User: How does a small protein grip a surface that mixes exposed tryptophans, positive charges and loops with open backbone groups? The target is a putative NADPH-quinone reductase (modulator of drug activity B) from Betaproteobacteria, and the design is a 63-residue minibinder.

Target: MQTLVILAHPYAKSYCHALYHRVVQQLEQAGHTVDRLHLDGENFDPVMRGSDLAGYARGLSADPAVPLYQARIDAAQQLVFIFPIWWEVMPALLKGFIDKVFTNGWAYKPSKLGVKGHLTHIQRAVVVTTMNTPKWAYRWLYGDAVQRSLVRGTLRKCGVRKVEWVALSPVSHATDAKRQAWLQQVGAMFAA

Starting binder: MIKLTDEELKELIKKAYGKEVKVLPDEEDSFEIFKKIAEEVMSKGGTVRDAFDYLLGTQFLGQ

Reply: It has to cover greasy side chains while giving buried polar groups a partner. All structures and binding effects discussed here are computed, not measured.

User: What happens with the binder mutations S30Y and G62V?

Reply: S30, in helix 2, rests against target P134 and K135 and hydrogen-bonds to the K135 backbone. G62, in the tail, grazes target Y15, V171 and S172. The mutant ranks far lower than the start and cannot be placed reliably on the target. Crowding at either position is plausible.

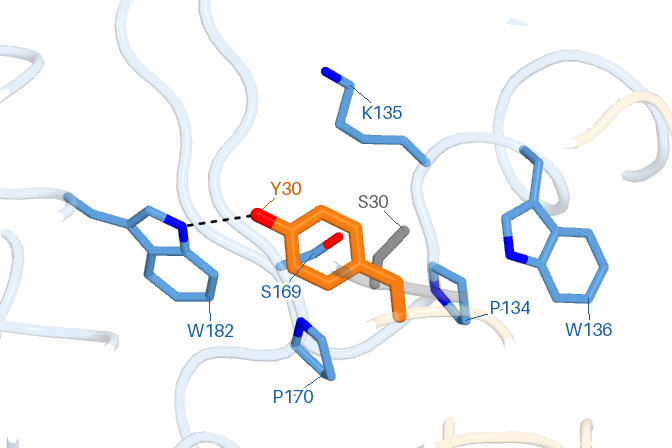
S30Y, with the old side chain gray, the new one orange, and target residues including P134, K135 and P170 blue. In every panel, a dashed line is a polar contact in that particular model; only those that persist from model to model count as bonds in the text.

User: And S30E alone?

Reply: Replacing that same serine beside target P134 and K135 is predicted to stabilize the complex, making this the current lead. Glutamate keeps the backbone hydrogen bond, reaches target P170 and forms a salt bridge with K135. That pairing probably helps, although binder D26 loses its own bridge to the lysine.

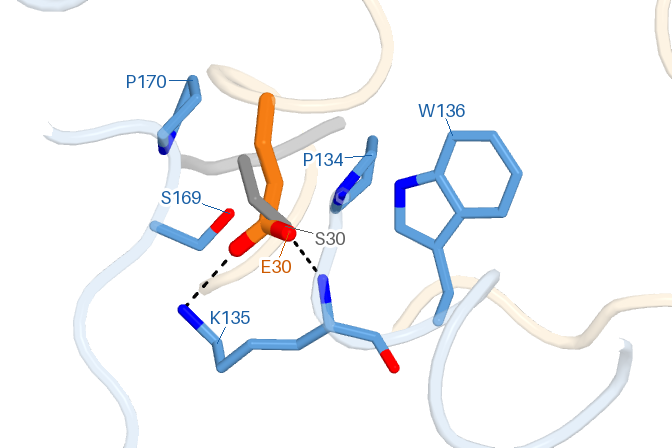
S30E beside target P134, K135 and P170.

User: What about E27D?

Reply: E27, in helix 2, lies against target K135 and W136 and pairs with R139. Aspartate ranks lower, so E27 stays. The shorter acid still touches W136 but pairs with K135, suggesting that it takes glutamate's length to reach R139.

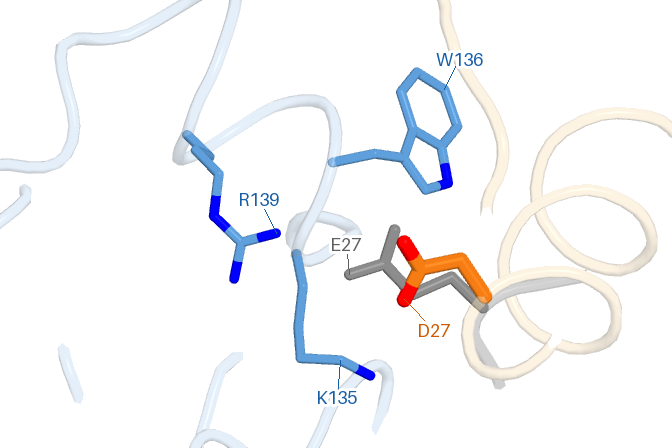
E27D with target K135, W136 and R139.

User: Does L24Q change anything?

Reply: L24, in the loop before helix 2, only brushes target R139. The ranking is essentially unchanged, and leucine remains. Glutamine makes equally faint contact, so this position seems to contribute little.

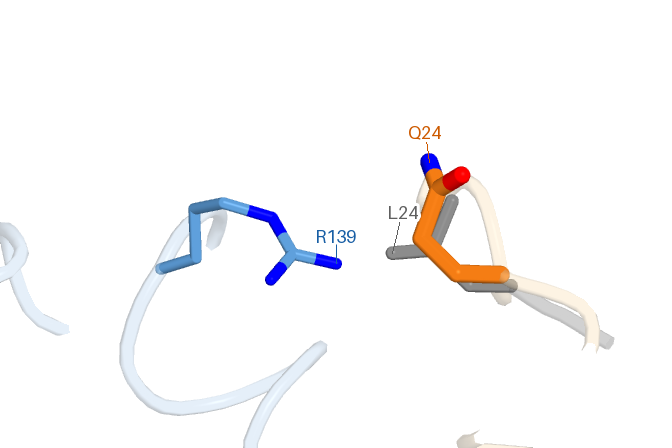
L24Q near target R139.

User: How does V21M fare?

Reply: V21, in the same loop, nestles among target W136, W140 and L141. The mutant is predicted to bind worse and is dropped. Methionine touches the same residues, but binder I13 loses its packing with L141, and binder K22 with W140. The longer chain may nudge its neighbours away.

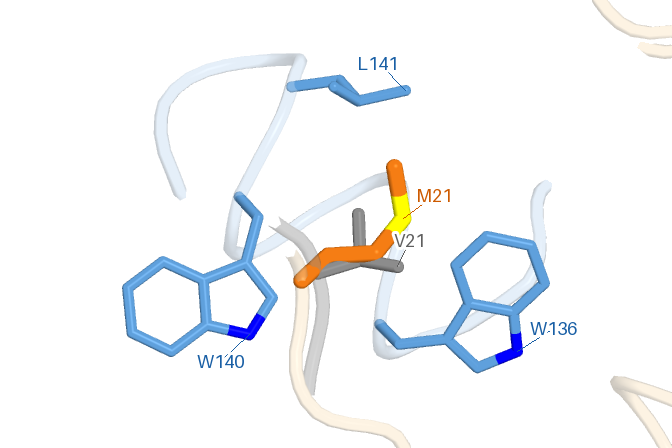
V21M among target W136, W140 and L141.

User: What about E30D with L61E?

Reply: E30 holds the salt bridge to target K135, while the backbone of L61, in the tail, hydrogen-bonds to target N132. This pair ranks far below the current lead. Both backbone bonds survive, but D30 loses the salt bridge and contact with target P170. Insufficient reach is a likely cause, though E61 could share the blame.

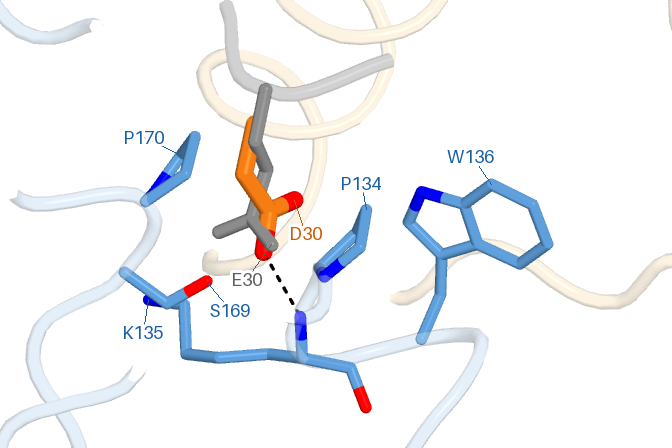
E30D beside target P134, K135 and P170.

User: And G62N with Q63M?

Reply: G62 makes only glancing contacts. Q63 bonds backbone to backbone with target Y15 and C16, lies against P84, T130 and M131, and hydrogen-bonds to the latter two. The mutant is predicted to bind better and becomes the current lead. N62 skims target Y15, while M63 keeps the C16 bond and settles against T130, M131 and V171. This partly nonpolar niche may suit methionine, but neither mutation is tested alone.

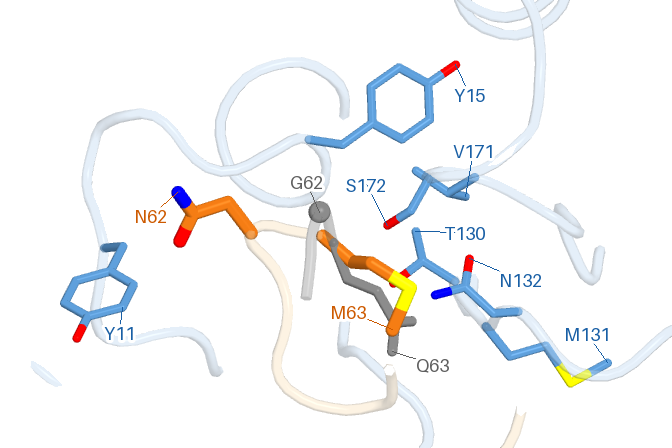
G62N and Q63M near target Y15, T130, M131 and V171.

User: What do D29N and L55S do?

Reply: D29, in helix 2, forms a salt bridge with target K178, and L55, in helix 3, sits against target P134 and H173. Together the mutations are predicted to destabilize the complex greatly, and neither is kept. N29 hardly reaches K178, and S55 shifts to target T133 and the N132 backbone. Losing the charge pair, the hydrophobic packing or both could account for it.

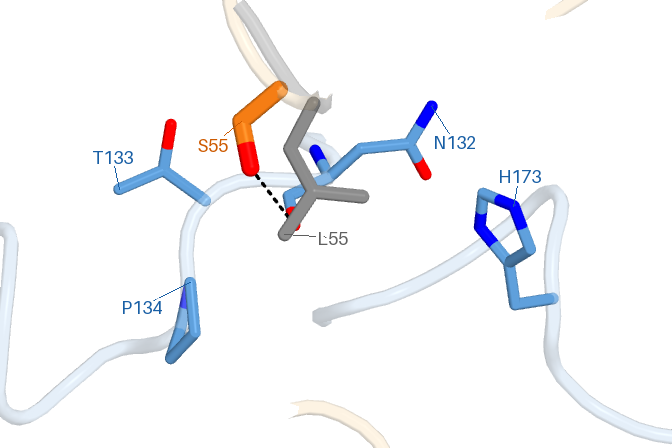
L55S with target N132, T133, P134 and H173.

User: How about G57A with L61D?

Reply: G57, in helix 3, has no lasting target contact, and L61 now just grazes target S172. The mutant ranks higher and takes over as the current lead. D61 presses against S172 and hydrogen-bonds to it, a sensible match of carboxylate and hydroxyl. A57 still has no steady partner but may firm up the helix, so either could be responsible.

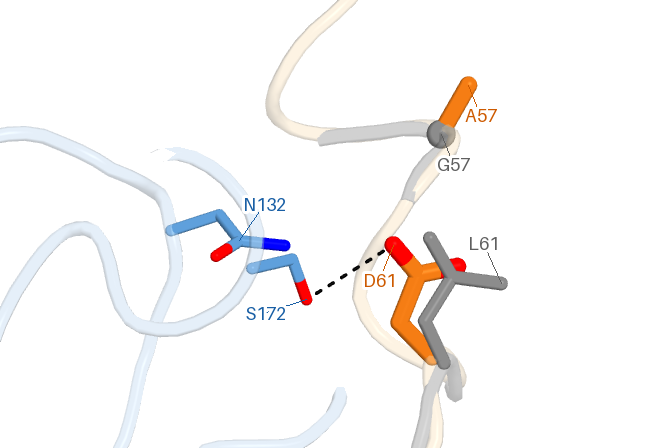
G57A and L61D with target N132 and S172.

User: What does L55K do by itself?

Reply: L55 still covers target P134 and H173. With lysine, the design is predicted to bind far worse, so leucine stays. K55 gains a salt bridge to target E88 and lies along N132 and T133. Like serine, it leaves P134 and H173, which suggests that new polar contacts do not repay the lost packing against those rings.

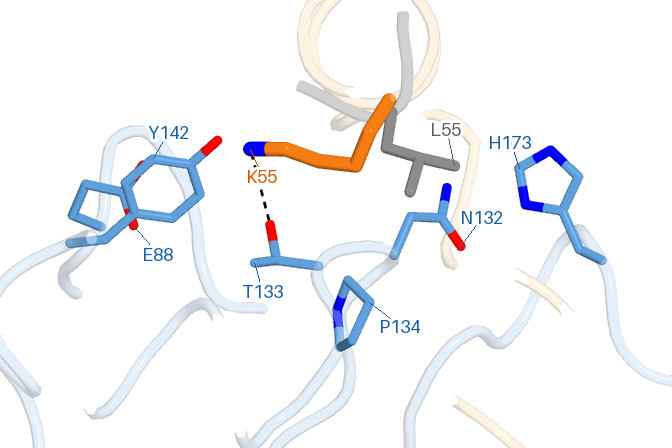
L55K amid target E88, N132, T133, P134 and H173.

User: And L24R with N62S?

Reply: L24 is at the fringe of target R139, and N62 now leans on target S14. The mutant ranks about level with the current lead, which stands. R24 contacts R139, where added packing may be offset by repulsion between like charges. S62 lightly touches target Y11, S14 and Y15.

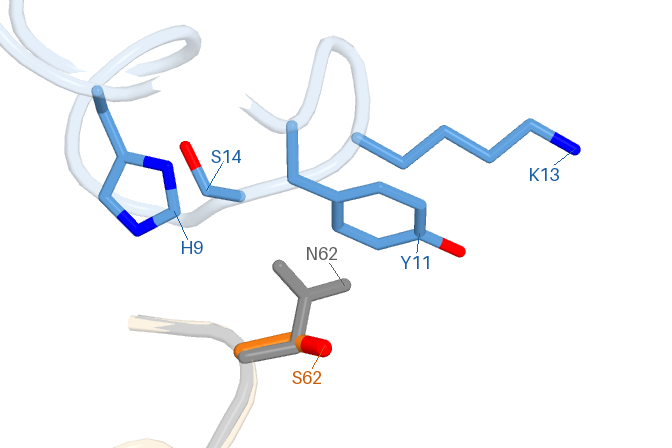
N62S near target H9, Y11, K13 and S14.

User: What happens with F60M?

Reply: F60, in the tail, rests on target W86. This mutation is predicted to destabilize the complex severely and is discarded. Methionine still meets W86, but binder Q59 gives up its packing and hydrogen bond with target W87 and moves to M131 and N132. The flat phenyl ring may both fit the tryptophan better and hold the tail in position.

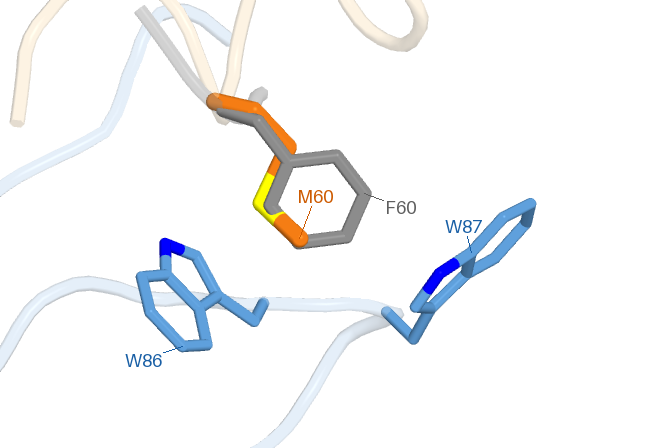
F60M beside target W86 and W87.

User: What about L56A?

Reply: L56, in helix 3, contacts target W87. Predicted binding is about the same, and the mutation is not adopted. Alanine only skirts target T133 and Y142, while binder D61 gains a hydrogen bond to target N132. The leucine's contact appears dispensable or compensated.

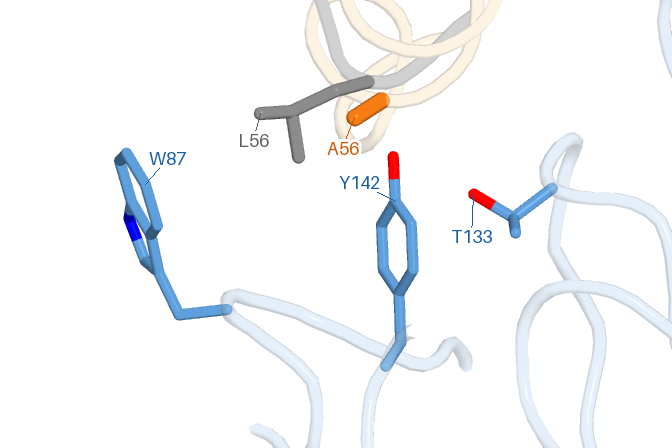
L56A with target W87, T133 and Y142.

User: And K22R?

Reply: Loop residue K22 lies along target W140 and hydrogen-bonds to it through the binder backbone. The ranking hardly moves, so lysine remains. Arginine reproduces both contacts, presumably because either long side chain can line the ring.

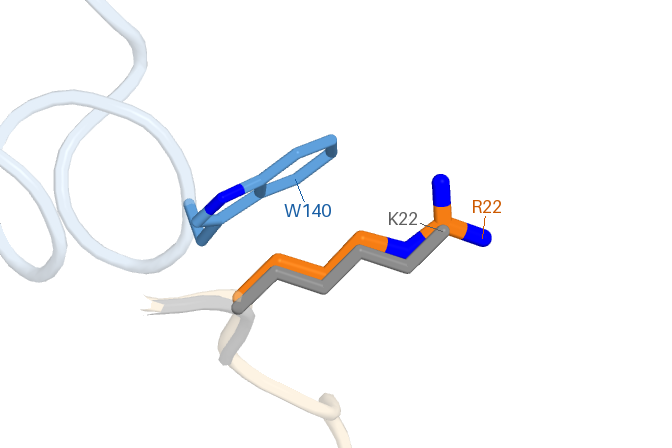
K22R beside target W140.

User: How do K19A and E30R fare together?

Reply: K19, in the loop after helix 1, brushes target W140 and L141. E30 touches target P134 and W136 and pairs with K135. The mutant ranks far lower and is set aside. No dependable bound structure emerges, so contacts cannot explain the drop. Repulsion between R30 and target K135 is a reasonable suspect, though K19A may contribute.

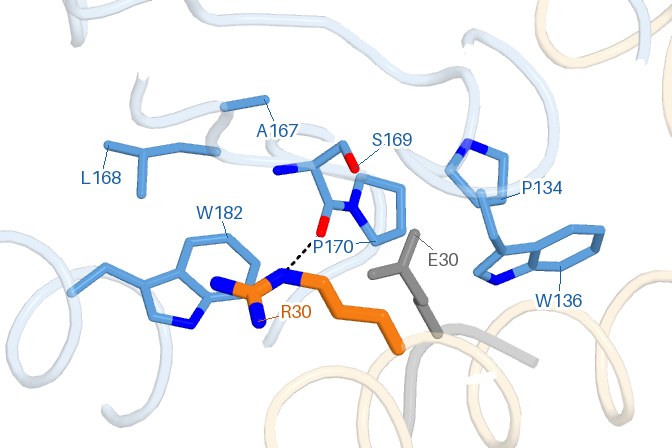
E30R near target P134, W136, P170 and W182.

User: What about F34A with Q59E?

Reply: F34, in helix 2, covers target P134 and W136. Q59, in the tail, hydrogen-bonds to target W86 and the W87 backbone and leans on W87. This mutant is predicted to bind much worse. A34 keeps W136 but loses P134, while E59 leaves W87 for target M131, N132 and T133. Its new hydrogen bonds apparently cannot offset the missing ring, the lost W87 contacts or the cost of burying a charge.

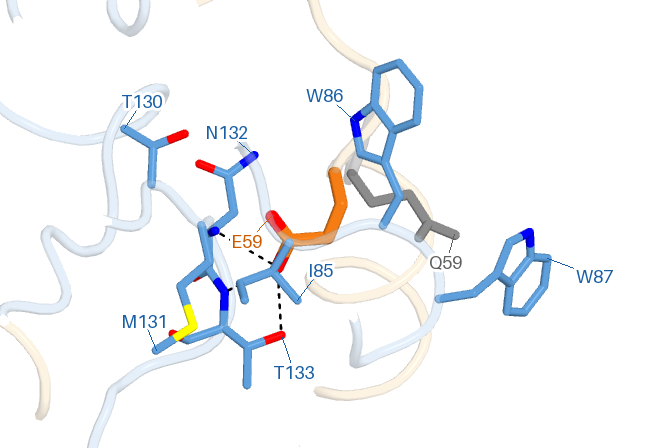
Q59E among target W86, W87, M131, N132 and T133.

User: Which design is best overall?

Reply: The one carrying S30E, G57A, L61D, G62N and Q63M. It ranks far higher than the start, and its interface is predicted with confidence.

Final binder: MIKLTDEELKELIKKAYGKEVKVLPDEEDEFEIFKKIAEEVMSKGGTVRDAFDYLLATQFDNM

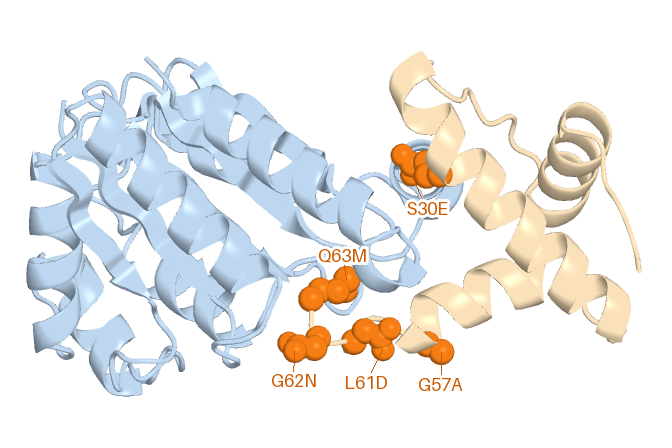
The whole final complex, with the target pale blue, the binder pale orange and side chains that differ from the start as orange spheres.

User: So what does this target want from a binder?

Reply: The predictions favor a hydrophobic core edged with well-placed acids. Binder I13, Y17, V21, F31, F34 and F52 cover the patch around target W136 and L141, with compact valine preferred to methionine at 21. Leucine at 55 suits target P134 and H173, and an aromatic ring at 60 suits W86. Glutamates at 27 and 30 have the reach for target R139 and K135, while binder D29 pairs with K178.

In the binder's tail, they favor glutamine at 59 by target W87, aspartate at 61 by S172 and methionine at 63 by M131 and V171, though these preferences, like that for D29, rest on paired mutations. Binder positions 22, 24 and 56 tolerate the substitutions tried, and 62 appears to accept small polar residues. The changes to avoid are shortening the glutamates, making 55 polar or charged, removing the ring at 60, and probably putting an aromatic or positive residue at 30.